The target is a DUF503 domain-containing protein from Actinomycetota.

Target sequence: MLAALVTVELHVPGASSLKERRGPVRSLVRRLRNDLDVSVAELGDQDLWQRATLGVAIAASSEVGARKVAQSVEKICAGDPRVEVIGFSVEIVQTES

Starting binder: MSEFEEFEKKLEGKTVKELLDLFLDEFAKLYREMKKAENSKEAQKKFKRDKKKYFKLVVKYIEKEKKEKKKQ

Here is the predicted structure of the unmutated complex.
Amino acid sequence: MLAALVTVELHVPGASSLKERRGPVRSLVRRLRNDLDVSVAELGDQDLWQRATLGVAIAASSEVGARKVAQSVEKICAGDPRVEVIGFSVEIVQTES
Amino acid sequence: MSEFEEFEKKLEGKTVKELLDLFLDEFAKLYREMKKAENSKEAQKKFKRDKKKYFKLVVKYIEKEKKEKKKQ
Repeated sequence: MLAALVTVELHVPGASSLKERRGPVRSLVRRLRNDLDVSVAELGDQDLWQRATLGVAIAASSEVGARKVAQSVEKICAGDPRVEVIGFSVEIVQTES
Repeated sequence: MSEFEEFEKKLEGKTVKELLDLFLDEFAKLYREMKKAENSKEAQKKFKRDKKKYFKLVVKYIEKEKKEKKKQ
């Protein structure tokens, strides 16, 4: 058993307010939750109109499985025309053996 | 009681999804604290250390929950 923490940094080029950023970001969060069996939260950058950061937590039975789901997260984000992925990282954590 | 110990109390009896959701709430707090410190080297080191500490704790409870399900 292991878990993965994915951090996705997004640019929202059409947004001129935090309200305009909220729509595309919340839609993407909902898509990730619905299409993948993962937990998703908006982390920060709330004072930046054109930036959003998402945290995605994945529970998996293998590192390969966790990385596969993380790659699906990246594909879904990269395919959304309202946002641009400007950063992506994956951290794998296991209990001590 | 420390903030870490208060967080651990929340993990008892939770499903895997609830455990991951609780971690992400804490992760968001840690991330915002790092941003308020303007991403200084010290703030980045603290963020990485605390993130790992909380995430390892949550993974421990995920494994506990899965073992208990198998016994049922």

The structures are models, and every effect on binding described here is computed rather than measured.

What does F27Y/K56F do to the starting binder, where F27 in helix 2 rests on target L5 and L43, and K56 in helix 3 on target V93? The pair is predicted to be harmless. Y27 keeps its partners and hydrogen-bonds to target T7, while F56 shifts to target T95, for no net gain. Only improvements carry forward, so the starting design remains the current lead.

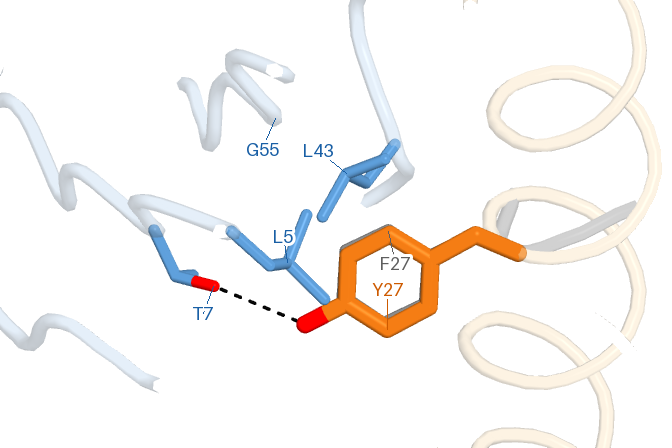
F27Y beside target L5, T7 and L43, with the old side chain gray, the new one orange and target residues blue. In every panel, a dashed line is a polar contact in that particular model; some don't hold up in repeat predictions, and the text doesn't count them.

How does V16I/F27E/K35F fare, when in helix 2 V16 grazes target A59, F27 covers target L5 and L43, and K35 has no regular partner? It is predicted to be very harmful. The binder can no longer be placed reliably. A charge against two leucines is a plausible cause, though the other mutations may contribute.

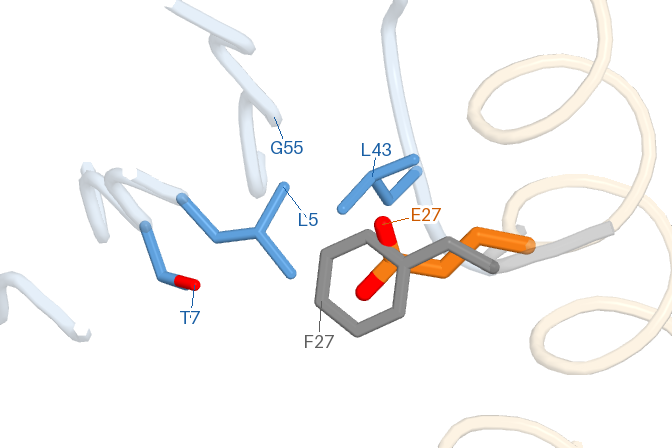
F27E with target L5, T7, L43 and G55.

What about Y54K, at a helix 3 position with no lasting hold on the target? It is expected to make little difference. Lysine finds no partner either, and although binder A28 loses touch with target L43, position 54 seems to matter little to the interface.

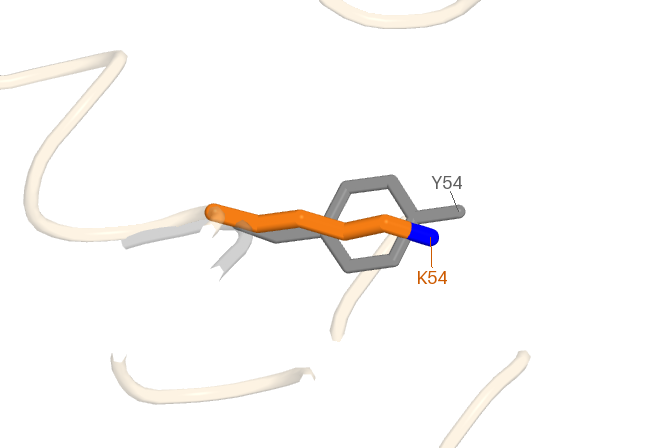
Y54K, with no target residue near enough to draw.

In helix 2, R32 brushes target L43, while in helix 3, E63 meets target M1 and hydrogen-bonds to target T95. What follows from R32K/E63M? The trial is predicted to be harmless. K32 skims target D45 and M63 keeps only target M1, so the bond to T95 appears dispensable.

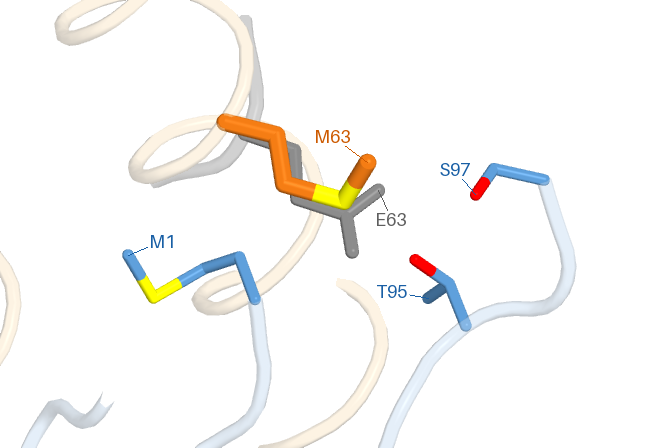
E63M with target M1, T95 and S97.

What happens with F27K/V59Q/E63M, given that F27 lies on target L5 and L43, V59 on target T95, and E63 on target M1 and T95? It is predicted to destabilize the complex severely. No dependable binding arrangement emerges. Since E63M was tolerated earlier, suspicion falls on the other two, particularly another charge at position 27.

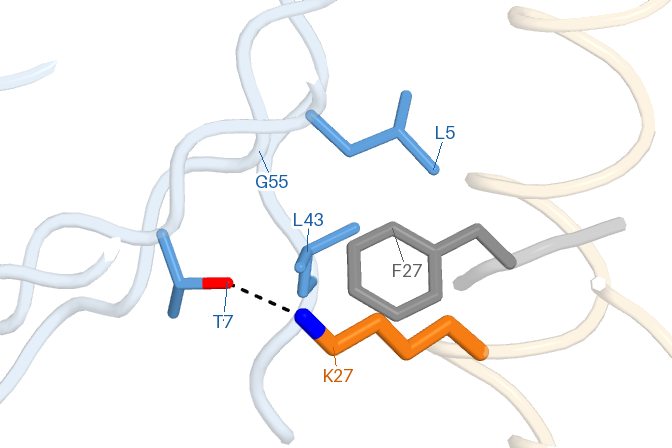
F27K with target L5, T7, L43 and G55.

L24 in helix 2 sits over target S39, V40, A41, G55 and A57, and Y31 meets target L43 and T53. How does L24H/Y31W turn out? It is expected to hurt badly. The model cannot settle on a placement. Histidine may be too polar for this patch of small strand residues, or tryptophan too bulky for its site.

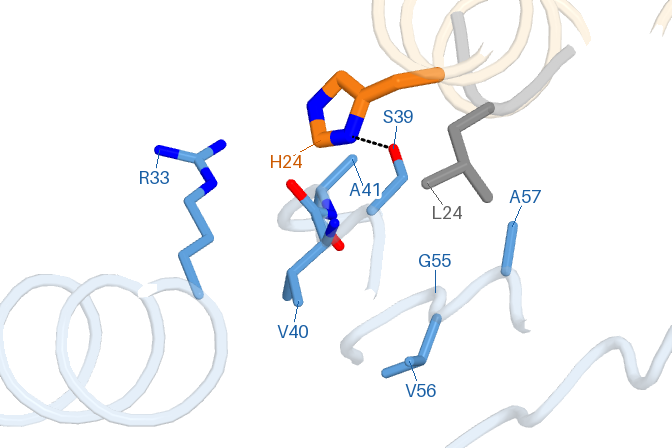
L24H with target S39, V40, A41, G55 and A57.

And L24S/E63T, which replaces that same leucine and the glutamate touching target M1 and T95? This pair is predicted to be harmful. S24 hydrogen-bonds to target S39 but gives up the broad nonpolar contact, T63 keeps only target M1, and binder Y31 leaves target T53. Small gains nearby probably cannot replace the surface that leucine covered.

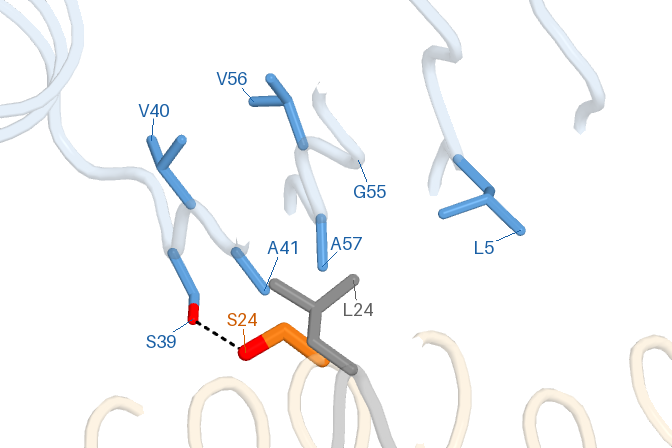
L24S with target S39, A41, G55 and A57.

F55 in helix 3 spans target A3, A4, L5 and V93. What is the effect of F55L? It is predicted to stabilize the complex, and becomes the current lead. L55 touches just target A3 and V93, but binder V59 now reaches target L2 and A3. The smaller side chain may let the helix settle better against the strands.

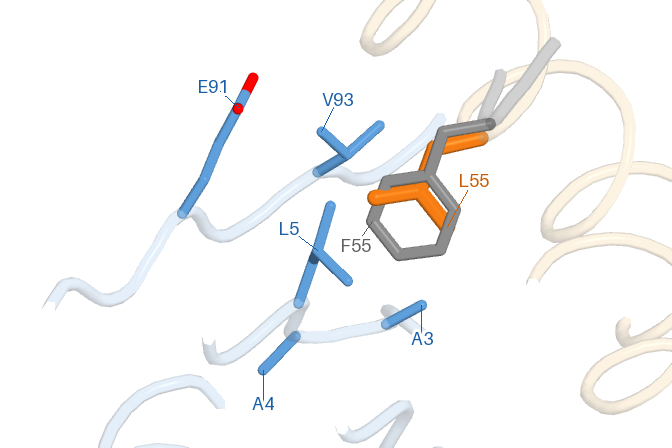
F55L with target A3, A4, L5, E91 and V93.

How does L20I/A28H/Y31M compare, when in helix 2 L20 touches target A57, A28 touches target L43, and Y31 meets target L43 and hydrogen-bonds to target T53? It is predicted to be highly harmful. The binder's position becomes uncertain. Altered branching at 20, crowding at 28 or the missing tyrosine could each be responsible.

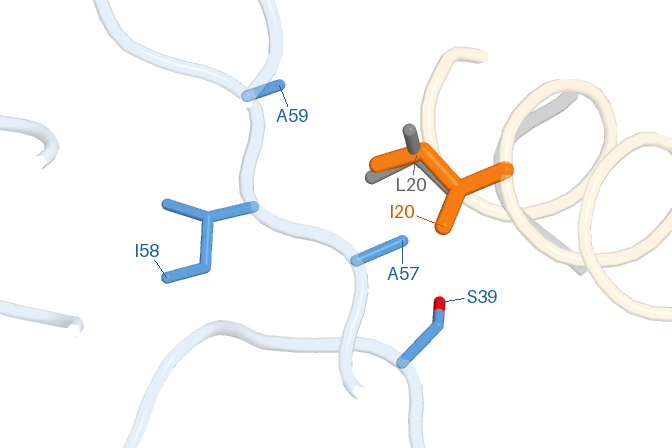
L20I with target S39, A57, I58 and A59.

What does L20S do alone, changing the leucine that leans on target A57? It is expected to hurt greatly. Serine makes only glancing contact with target S39 and A57. With no other mutation involved, this suggests that position 20 needs nonpolar bulk to reach the target's strand.

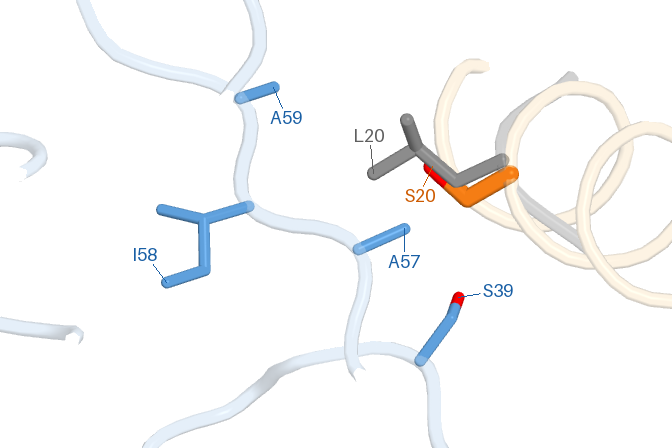
L20S with target S39, A57, I58 and A59.

F27 contacts target L5 and L43, V59 contacts target L2, A3 and T95, and K66 in helix 3 contacts target M1. What comes of F27L/V59A/K66Y? The set is predicted to be helpful, and all three enter the current lead. L27 and Y66 keep their predecessors' partners, while binder A59 only skims the surface. Binder K35 gains a salt bridge to target D47 and I62 reaches target A59, though A28 leaves target L43 and E63 loses its bond to target T95. Smaller side chains may seat the helices better, but no single mutation can be credited.

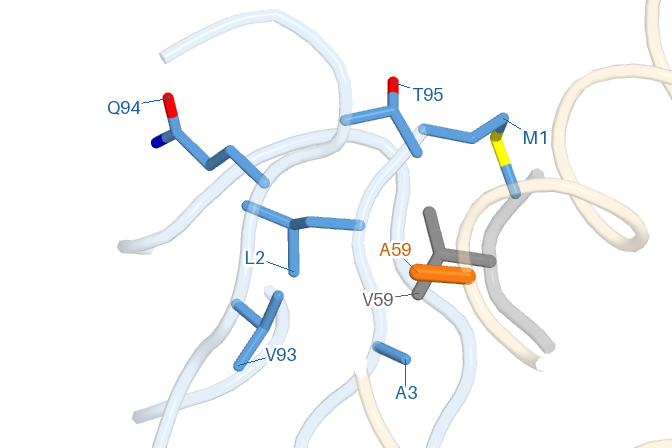
V59A with target L2, A3, V93 and T95.

Where does L55M/Y66F leave the binder, with L55 on target A3 and V93 and Y66 on target M1? It is predicted to be harmless, and the lead stands. M55 trades target A3 for A4, L5 and E91, F66 stays on target M1, and binder K35 pairs with target D45. Methionine seems an acceptable substitute, and the hydroxyl at 66 looks unnecessary.

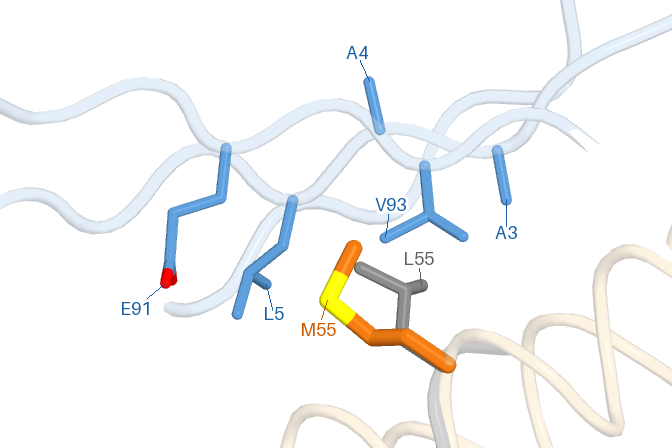
L55M with target A3, A4, L5, E91 and V93.

In helix 2, K17 grazes target S39 and F23 rests against target L5. What does K17L/F23V bring? It is predicted to destabilize the complex. L17 brushes target D37 and V38, and V23 leaves target L5, only just reaching A57. Binder L27 also loses target L43, and L55 swaps target A3 for L5. Valine is probably too short, although K17L may share the blame.

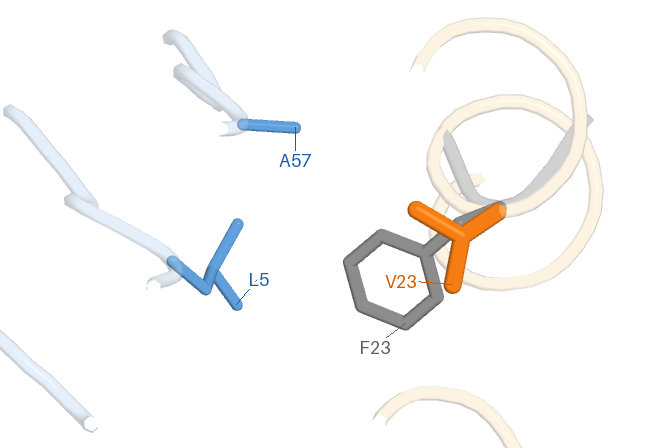
F23V with target L5 and A57.

What results from A28S/A59V, when binder A28 lightly touches target L43 and binder A59 skims target A3, V93 and T95? It is expected neither to help nor to hurt. S28 hydrogen-bonds to the backbone of target G44, and V59 spreads over target L2, A3 and V93 to T95, while binder L55 loses target A3. More contacts do not necessarily improve the prediction.

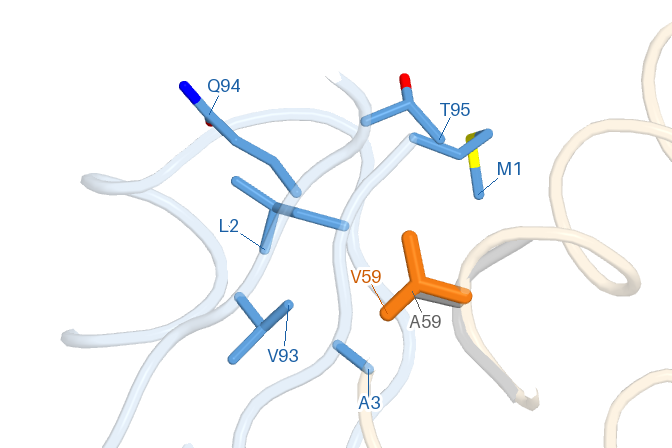
A59V with target L2, A3, V93, Q94 and T95.

E26 in helix 2 has no consistent partner, while K51 in helix 3 touches target L5 and forms a salt bridge with target E91. How does E26V/K51M perform? It is expected to help, and both join the current lead. V26 stays off the target, and M51 lies against target L5 and E91. Binder K52 takes over the salt bridge, Y31 hydrogen-bonds to target T53, and L55 gains target A4. Methionine plausibly suits the nonpolar L5 better, but an indirect contribution from V26 cannot be excluded.

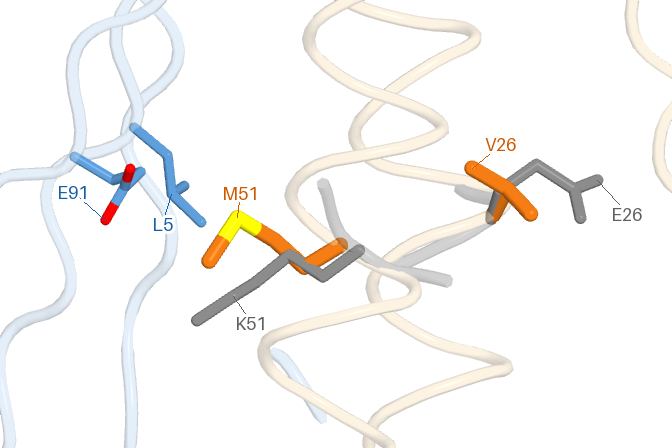
K51M and E26V with target L5 and E91.

What about R32Y/I62L, where R32 now has no firm contact and I62 in helix 3 meets target M1 and A59? The pair is predicted to be harmless, leaving the lead unchanged. Y32 remains unengaged, L62 exchanges target M1 for A3, and binder L20 gains target A59. Either leucine or isoleucine apparently serves at 62.

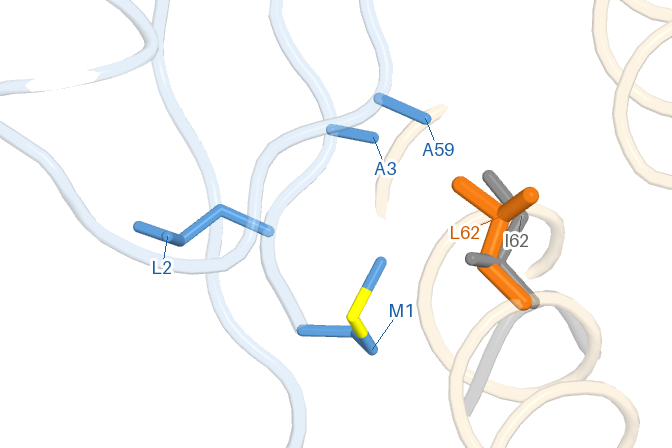
I62L with target M1, L2, A3 and A59.

How does D25E affect a helix 2 position that has no regular target partner? It is predicted to leave the complex about as stable as before. Glutamate keeps the charge and, despite its extra length, does not engage the target either.

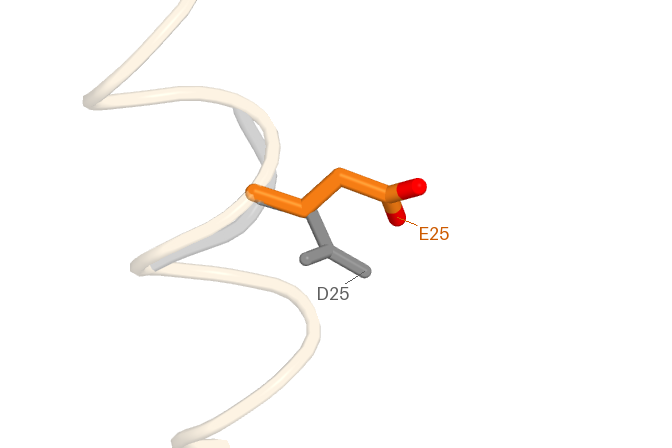
D25E, with no target residue within drawing range.

K35 brushes target loop residues Q46 and D47, and K56 lies on target V93. What does K35L/K56E do? It is expected to have little effect. L35 grazes target G44 and D45, and E56 still meets target V93. That contact probably uses the side chain's carbon stem, which would explain why reversing the charge is tolerated.

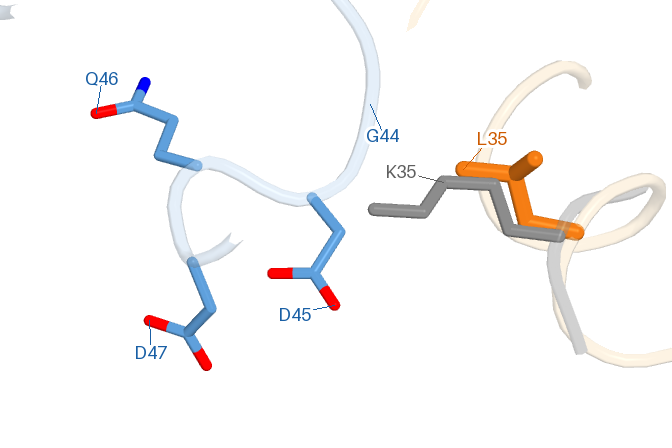
K35L with target G44, D45, Q46 and D47.

How does V16L/K56Y/K60P fare, given that V16 grazes target A59, K56 touches target V93, and K60 in helix 3 skims target T95? It is predicted to be very harmful. The new residues keep the same partners, but binder L20 trades target I58 for S39, L55 loses target A4, and E63 loses its bond to the backbone of target M1. Proline lacks the backbone hydrogen a helix needs and may distort helix 3, though it is not tested alone.

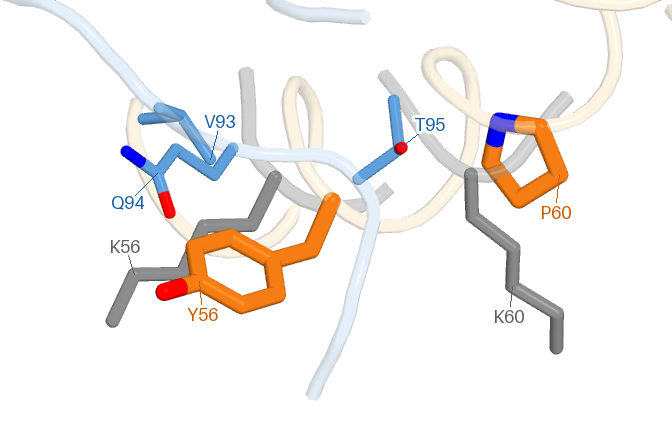
K56Y and K60P with target V93, Q94 and T95.

The best design overall carries E26V/F27L/K51M/F55L/V59A/K66Y. It is predicted to bind far better than the starting design, with a confidently modelled interface.

Final binder: MSEFEEFEKKLEGKTVKELLDLFLDVLAKLYREMKKAENSKEAQKKFKRDMKKYLKLVAKYIEKEYKEKKKQ

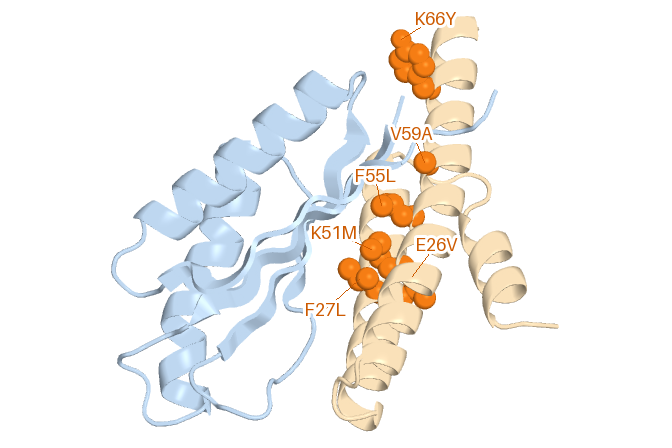
The final complex, with the target pale blue, the binder pale orange and side chains that differ from the start as orange spheres.

The predictions favor a binder that covers this target's strands with nonpolar side chains from helices 2 and 3. In helix 2, that means leucine at 20 against target A57 and I58, leucine at 24 over target S39 to A41, G55 and A57, and phenylalanine at 23 on target L5. Position 27 takes leucine or an aromatic ring against target L5 and L43. At the margins, binder D21 hydrogen-bonds to target S39, and Y31 to target Q46 and T53.

In helix 3, the predictions prefer leucine to phenylalanine at 55, over target A3, A4 and V93, with methionine also acceptable. The best design has methionine at 51 beside target L5, with K52 pairing with target E91. Alanine or valine fits at 59, isoleucine or leucine at 62, and an aromatic ring at 66 beside target M1. Binder positions 25, 32, 35, 54 and 56 tolerate substitutions that bring no predicted gain.

The clearest thing to avoid is serine at 20. On the evidence of combined mutations, the predictions also disfavor charge at 27, polar residues at 24, a short side chain at 23 and proline within helix 3.